Researcher: The target is a bacterial YbjN domain-containing protein, possibly just one domain of it, and the binder is a 92-residue minibinder.

Target sequence: MPGSASVKDEVTTLSAEMLRRFCEANDYSYSSDKDGNVRLSFDYSEERDSVLKVRIDRSGKAESILWIRVTSDRRYDADRLDEVLGAINEYHIEKRWPKVYAEVKGKAILITCETQLDVAMGIHQALLDETIGRALSSANTFHKWMFARNIPART

Starting design: GITEVEAEGFLVTVQIKQKGDKYFVETDIDYIENGKPEHLFIYIRKDTLAEAKKQKRKNIRKAKFLRELYIAGRFQSKKDLDDSLFDGEDDD

Co-folded model of the target and the binder:
């Protein structure tokens, strides 16, 4: 009888261990706190003129919502908010994923791509890996697209 | 080998693990904050053993600095354990 050999095919409650397995299977550098919140980053890339900071959390009641946020370290001036929101809206009209939002923090704007999946019914490792992979890829695509809009960055 | 940096209520361990042709610097940080035990695990990939040893030395140096803050009662995890604390890009 196979023991742990079928773990990736088993539907289970979303767990911190599954998030760590994703990171380690992809040989990512990452950190994980006692609650299983995962942090990692994608190095600076000229195509997006930024480093991307990734947060992978379990949220909601029973920690059953997979919550992936990818935030660019590229800052925009708060007085360009209309221009930034216009670009984001244009992207949402044209693309299915991800959800993108801008946050004003003092005099700067930060932009985050977000994916959430309710897995209260359970999830297996293969679907989790695919979901996170797609969330990261689509976020990278957005941030490259956004840089190409030529909205000046805050220095 | 595993290197430990410790004080009462504070423990950091740093070690290198090999997986295939890659090396990983594992750092575990255990501390007490607001009366509660807390834990942070950090896993940094390096392509060569030399790079991993360099990262391990960096993590140990930072762990010793964190220990001094902790002993002095000035340690704050949100400030002192930010996401970039042990990244491999700042080596000086």

Where does the binder sit?

Modeller: Its fourth strand pairs with a target strand, with backbone hydrogen bonds from binder Y43, F41 and H39 to target Y30, S32 and K34. Target E24 and D27 make one end of the site acidic, while target D33 and K34 lie at the other. These structures and all the binding outcomes are computed, not measured.

Researcher: Binder K79, in the second helix, has no lasting target contact. Before I order K79L, does it hurt binding?

Modeller: No, it's predicted to be essentially neutral. Leucine also stays clear of the target, which probably explains why. The starting sequence remains the working design.

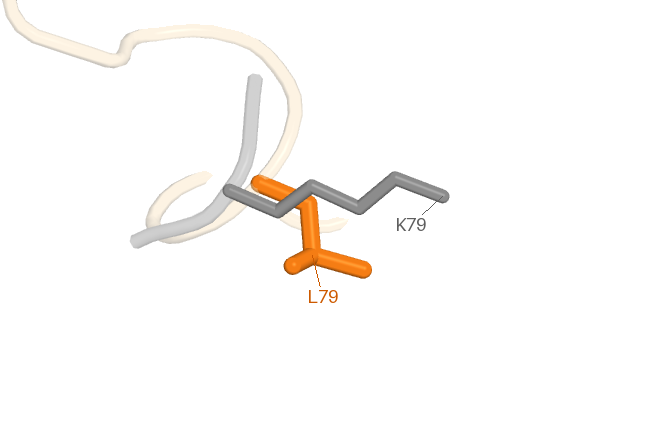
K79L is shown with the old side chain gray and the new one orange; target residues, otherwise blue, are too distant to appear. These views use one predicted model apiece and draw its polar contacts as dashes; only those that persist from model to model count as bonds in the text.

Researcher: Binder K19, in the second strand, forms a salt bridge with target D27 and a hydrogen bond to the backbone of target E24. Is K19E beneficial, detrimental or neutral?

Modeller: Detrimental, by prediction. Glutamate keeps neither interaction, and binder K22 replaces binder F24 against target D27. The acidic patch probably repels another negative charge.

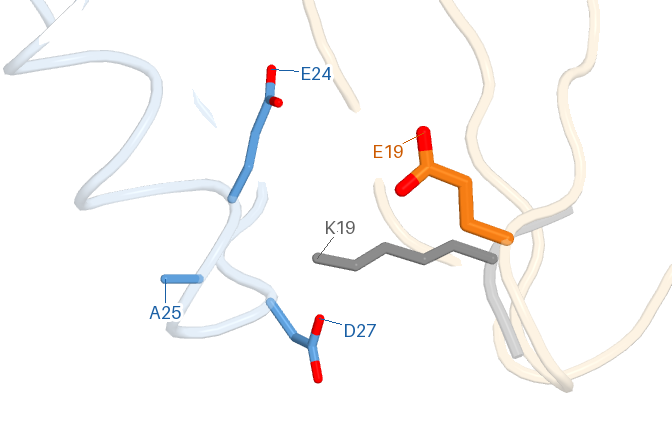
Binder substitution K19E is shown with target E24, A25 and D27.

Researcher: Binder L40, in the fourth strand, rests against target D33. Should the L40E variant bind worse than the working design?

Modeller: No, it's expected to bind better, and it becomes the working design. Binder E40 touches target D33 and K34, and binder E33 gains a salt bridge to that lysine. Binder F41 reaches target R20, and binder R45 hydrogen-bonds to the backbone of target D27. Binder H39 loses its backbone bond to target K34, and binder Y43 leaves target E24. The likely benefit is a more acidic setting for the target's lysine.

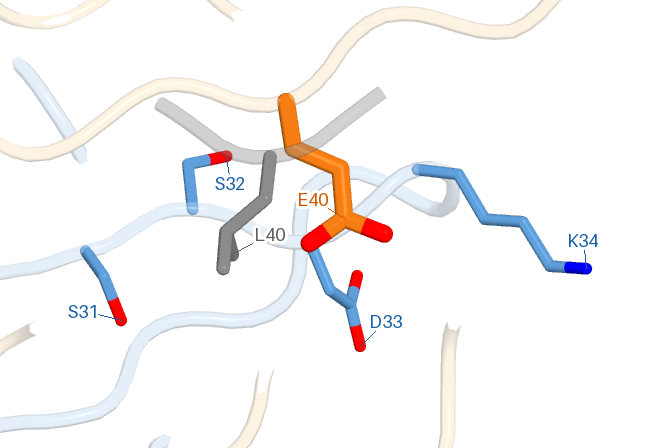
Binder substitution L40E is shown with target S31, S32, D33 and K34.

Researcher: Binder F24, in the third strand, lies against target D27. How does F24L fare against the working design?

Modeller: About equally in the prediction, so it isn't kept. Leucine has no lasting target contact, and binder K19 loses its hydrogen bond and salt bridge. Binder R45 may compensate, forming a salt bridge with target E24 and moving its hydrogen bond from the backbone of target D27 to that of Y28.

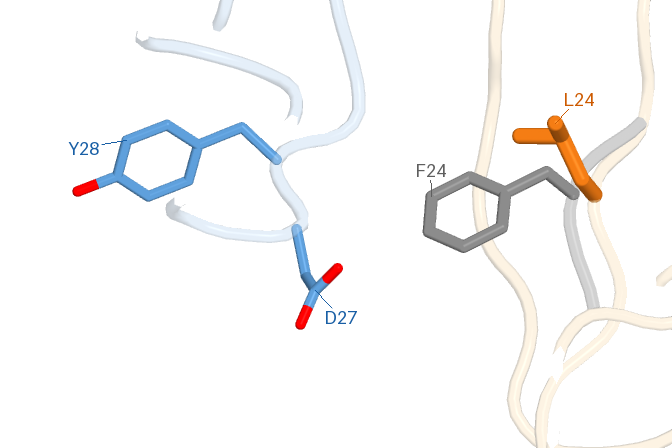
Binder substitution F24L is shown with target D27 and Y28.

Researcher: Binder E38, in the fourth strand, touches target K34. Is binding lost with E38D?

Modeller: Yes, predicted binding declines sharply. The binder can't be placed reliably on the target, so there are no new contacts to interpret. Aspartate keeps the charge but is one methylene shorter and less suited to strands, so reach or strand stability may matter.

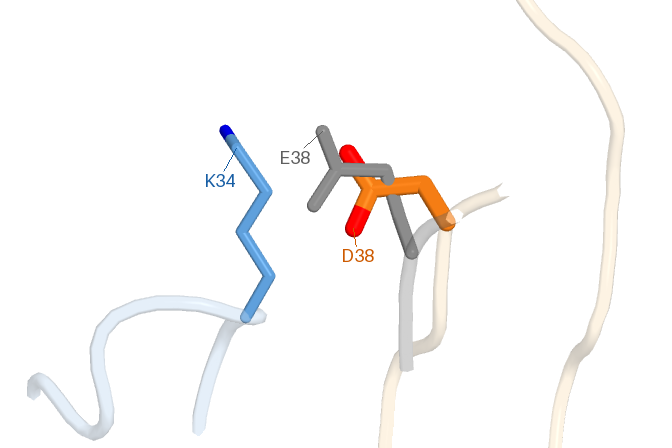
Binder substitution E38D is shown with target K34.

Researcher: Binder E33, in the third strand, has that salt bridge with target K34. Is E33W likely to be harmful?

Modeller: Yes, it's predicted to be very harmful. Tryptophan finds no stable contact, and binder E40 comes away from target K34, although binder H39 regains its backbone bond there. Binder F41 loses its packing against target S32, and binder D87 loses a salt bridge with target K53. Removing an acidic partner of target K34 is probably the main cost.

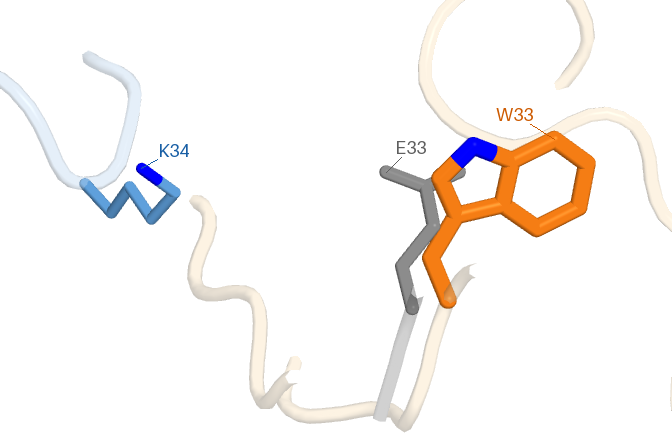
Binder substitution E33W is shown with target K34.

Researcher: Binder F86 sits in a loop without a consistent target contact. Would ordering F86L cost me any binding?

Modeller: No, the modelled effect is essentially neutral. Leucine settles against target S29, Y30 and R39, but the added contact brings no evident advantage, and the working design stays as it is.

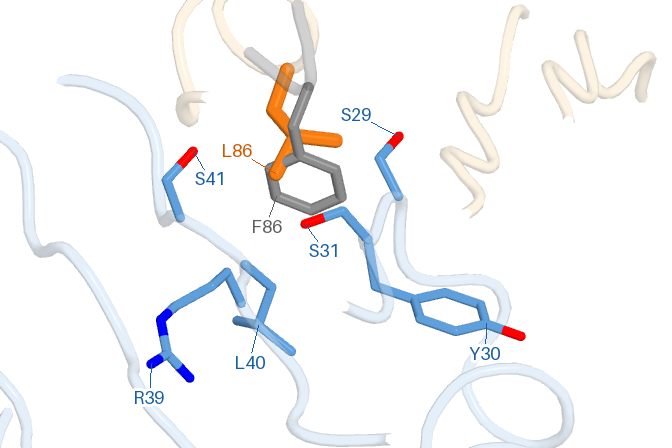
Binder substitution F86L is shown with target residues including S29, Y30 and R39.

Researcher: Binder I42, in the fourth strand, leans on target S31. Which label fits I42R: beneficial, detrimental or neutral?

Modeller: Neutral, as computed, so we keep isoleucine. Arginine still touches target S31 and adds a hydrogen bond to the backbone of target S32, while binder Y43 returns to target E24. Binder F41's packing against target S32 and binder D87's bridge to target K53 disappear, so gains and losses may cancel.

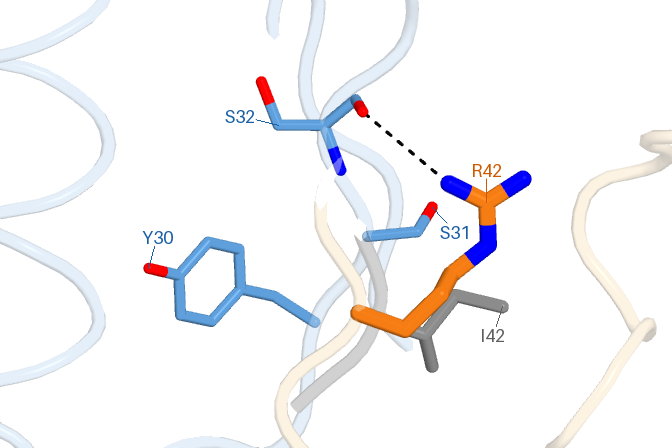
Binder substitution I42R is shown with target Y30, S31 and S32.

Researcher: Binder D83 is a loop residue with no regular partner on the target. Should the D83S variant bind worse?

Modeller: No, it's expected to bind about the same. Serine only grazes target S31 and R39, apparently too lightly to matter. The working design still carries L40E alone.

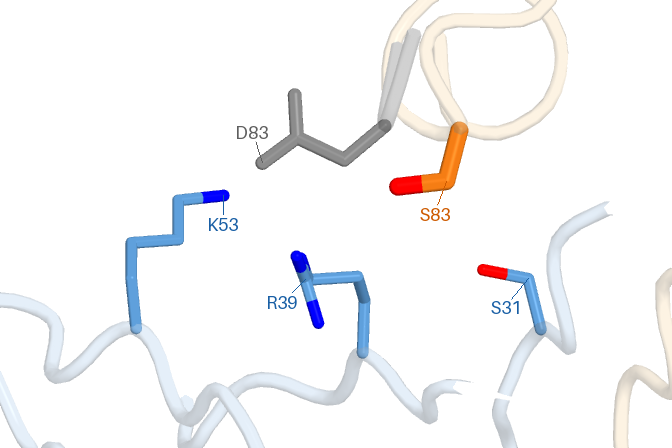
Binder substitution D83S is shown with target S31, R39 and K53.

Researcher: Back to binder F24 and its contact with target D27. How does F24P fare?

Modeller: It fares worse in the prediction. Proline makes no lasting target contact. Binder F41 and I42 lose their packing against target S32 and S31, though binder Y43 regains target E24. Since leucine is tolerated without touching the target, the likelier problem is the backbone: proline lacks an amide hydrogen and tends to disrupt strands.

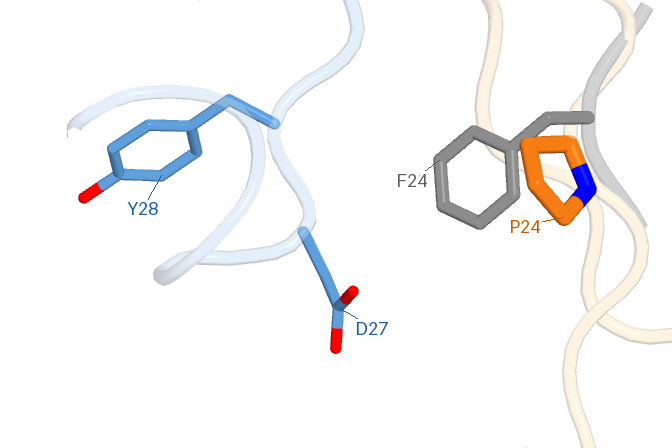
Binder substitution F24P is shown with target D27 and Y28.

Researcher: Binder E40 lies against target D33 and K34. Does binding decline with E40R?

Modeller: Yes, predicted binding falls steeply. Arginine touches only target D33. Binder E33 loses its bridge to target K34, and binder F41 its packing against target S32. Target K34 instead forms a salt bridge with binder E38 and a backbone bond with binder H39, as in the starting design. A positive charge probably disrupts the acidic cluster around that lysine.

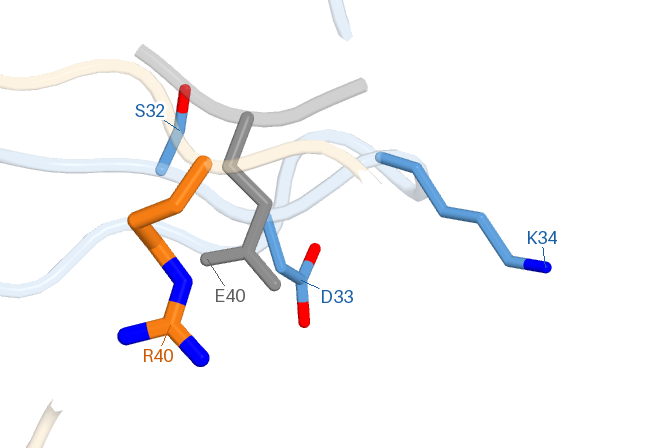
Binder substitution E40R is shown with target S32, D33 and K34.

Researcher: At that same position beside target D33 and K34, is E40Y likely to do harm?

Modeller: Yes, it's predicted to be harmful. Tyrosine lies along target S31, S32 and D33, hydrogen-bonding to S31, and binder H39 regains its backbone bond. But binder E33's bridge to target K34 goes, as does the packing of binder F41 and I42 against the target serines. Of leucine, glutamate, arginine and tyrosine here, only glutamate supports that bridge, which may explain its advantage.

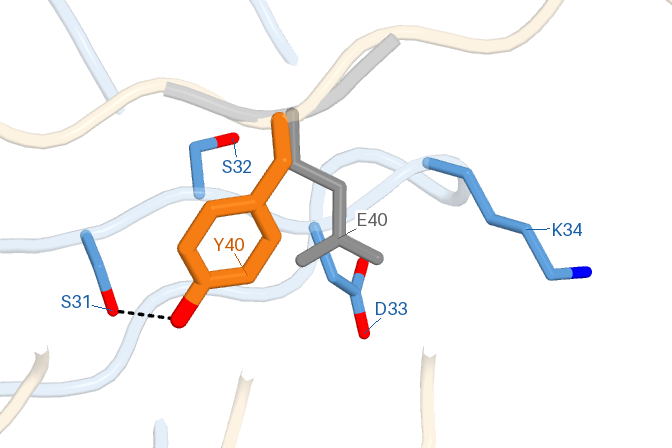
Binder substitution E40Y is shown with target S31, S32, D33 and K34.

Researcher: Binder Y43, in the fourth strand, rests on target Y30 and pairs with its backbone. Before Y43R goes on the order sheet, does it hurt binding?

Modeller: No, it's actually predicted to help, and it joins L40E in the working design. Arginine keeps both interactions with target Y30, touches target E24 and forms a salt bridge with target D27. A long, positive side chain plausibly suits this acidic patch well enough to outweigh losing binder F41's packing against target S32 and binder D87's bridge to target K53.

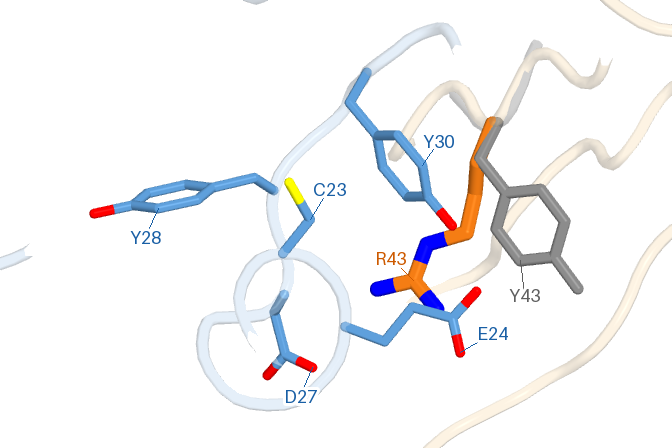
Binder substitution Y43R is shown with target residues including E24, D27 and Y30.

Researcher: Binder I71, in the first helix, has no persistent target contact. Choose one label for I71L: beneficial, detrimental or neutral.

Modeller: Neutral is the prediction. Leucine doesn't engage the target either, and this conservative swap probably leaves the helix intact. It isn't carried forward.

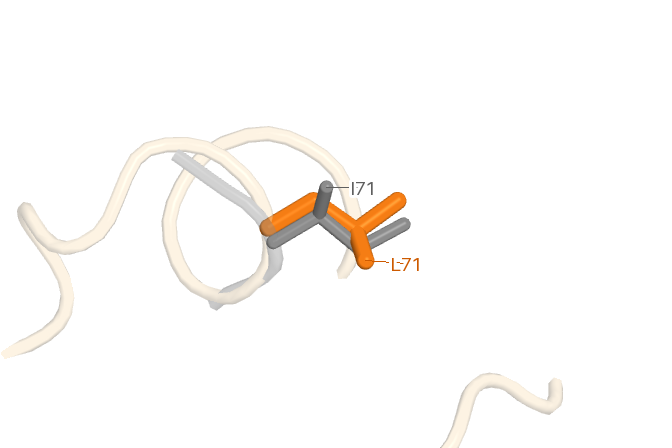
Binder substitution I71L is shown with no target residue near enough to draw.

Researcher: Binder I2, in the N-terminal loop, also lacks a stable target contact. Should I2V bind worse than the working design?

Modeller: No, its computed binding is about the same. Valine likewise stays off the interface, so one carbon fewer seems immaterial. The working design is unchanged.

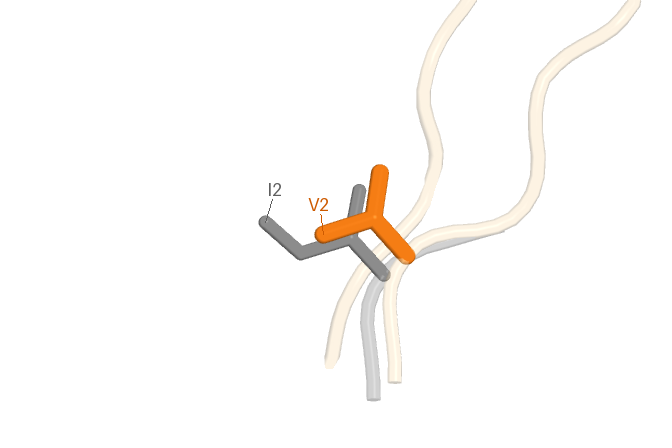
Binder substitution I2V is shown without target residues, as none is close enough.

Researcher: With Y43R in place, binder F24 still touches target D27. How does F24K compare with the working design?

Modeller: It's predicted to fare far worse. The new lysine and binder R45 both form salt bridges with target D27, and binder R43 hydrogen-bonds to the backbone of target Y28. Binder K19 loses its bonds to target E24 and D27, but that also happens with the neutral F24L, so the contacts don't fully explain the drop. Lysine may crowd nearby positive charges or remove hydrophobic support from the binder's sheet.

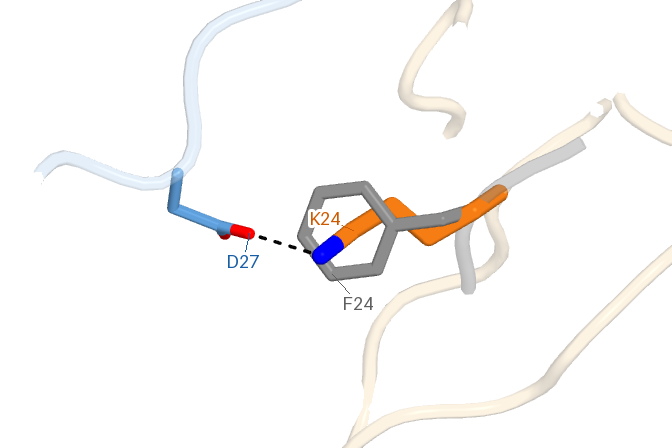
Binder substitution F24K is shown with target D27.

Researcher: Binder D92 ends the C-terminal loop and has no settled target contact. Is binding lost with D92N?

Modeller: No, predicted binding improves, and the substitution enters the working design. Asparagine nestles against target Y28, S29 and F42, hydrogen-bonds to the backbones of target S29 and S41, and pairs its own backbone with that of target D43. A neutral amide that can donate hydrogen bonds probably lets the tail dock. That apparently outweighs bringing binder D91 near the like-charged target D43 and losing binder R45's packing against target D27.

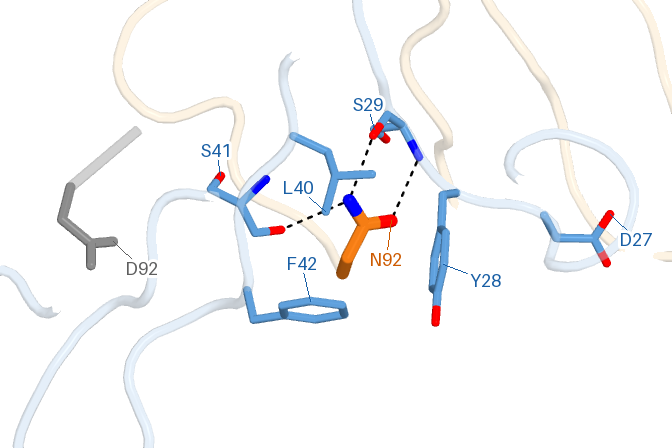
Binder substitution D92N is shown with the old binder overlaid on the new pose, beside target residues including Y28, S29, S41 and F42.

Researcher: In this working design, binder F24 again rests on target D27. Is F24K likely to be harmful here?

Modeller: Yes, it's predicted to be harmful, so phenylalanine stays. This time lysine forms a salt bridge with target E24, while binder R43 loses the bridge it has to that residue in the working design. Binder K19 loses its hydrogen bond to target E24 and its packing against target D27. Competing positive charges or lost hydrophobic support could again be responsible.

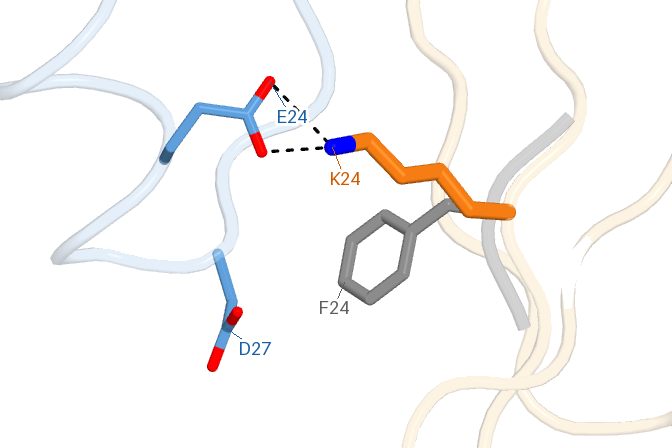
Binder substitution F24K is shown with target E24 and D27.

Researcher: Which design comes out best overall?

Modeller: The one carrying L40E+Y43R+D92N. It's predicted to bind far better than the starting design, with a confidently modelled interface.

Final design: GITEVEAEGFLVTVQIKQKGDKYFVETDIDYIENGKPEHEFIRIRKDTLAEAKKQKRKNIRKAKFLRELYIAGRFQSKKDLDDSLFDGEDDN

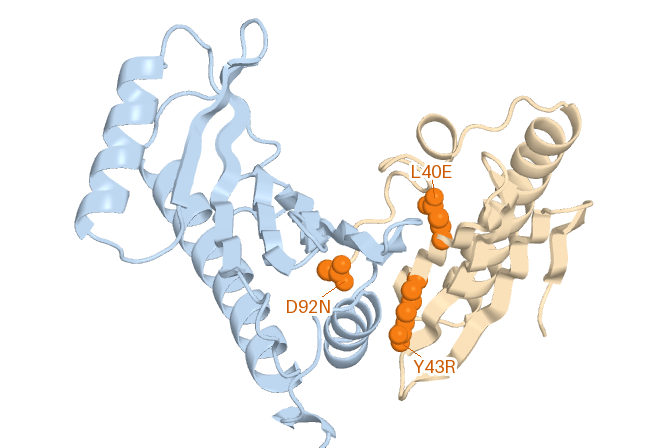
The whole final complex is shown with the target pale blue, the binder pale orange and the side chains that differ from the start as orange spheres.

Researcher: So what does this target want from a binder?

Modeller: The predictions favor a paired strand with complementary charges at each end. The backbones of binder F41, R43 and R45 hold target S32, Y30 and S29. Around target K34, they favor glutamates at binder positions 33, 38 and 40. Facing target E24 and D27, they favor the positive binder residues K19 and R43, with a hydrophobic residue such as phenylalanine or leucine at binder position 24. Asparagine at binder position 92 anchors the tail to the target's backbone.

They argue against an acid at binder position 19, lysine or proline at 24, tryptophan at 33, the shorter aspartate at 38, and arginine or tyrosine at 40. Substitutions away from the interface change little, and extra contacts alone, as with F86L, don't guarantee better predicted binding.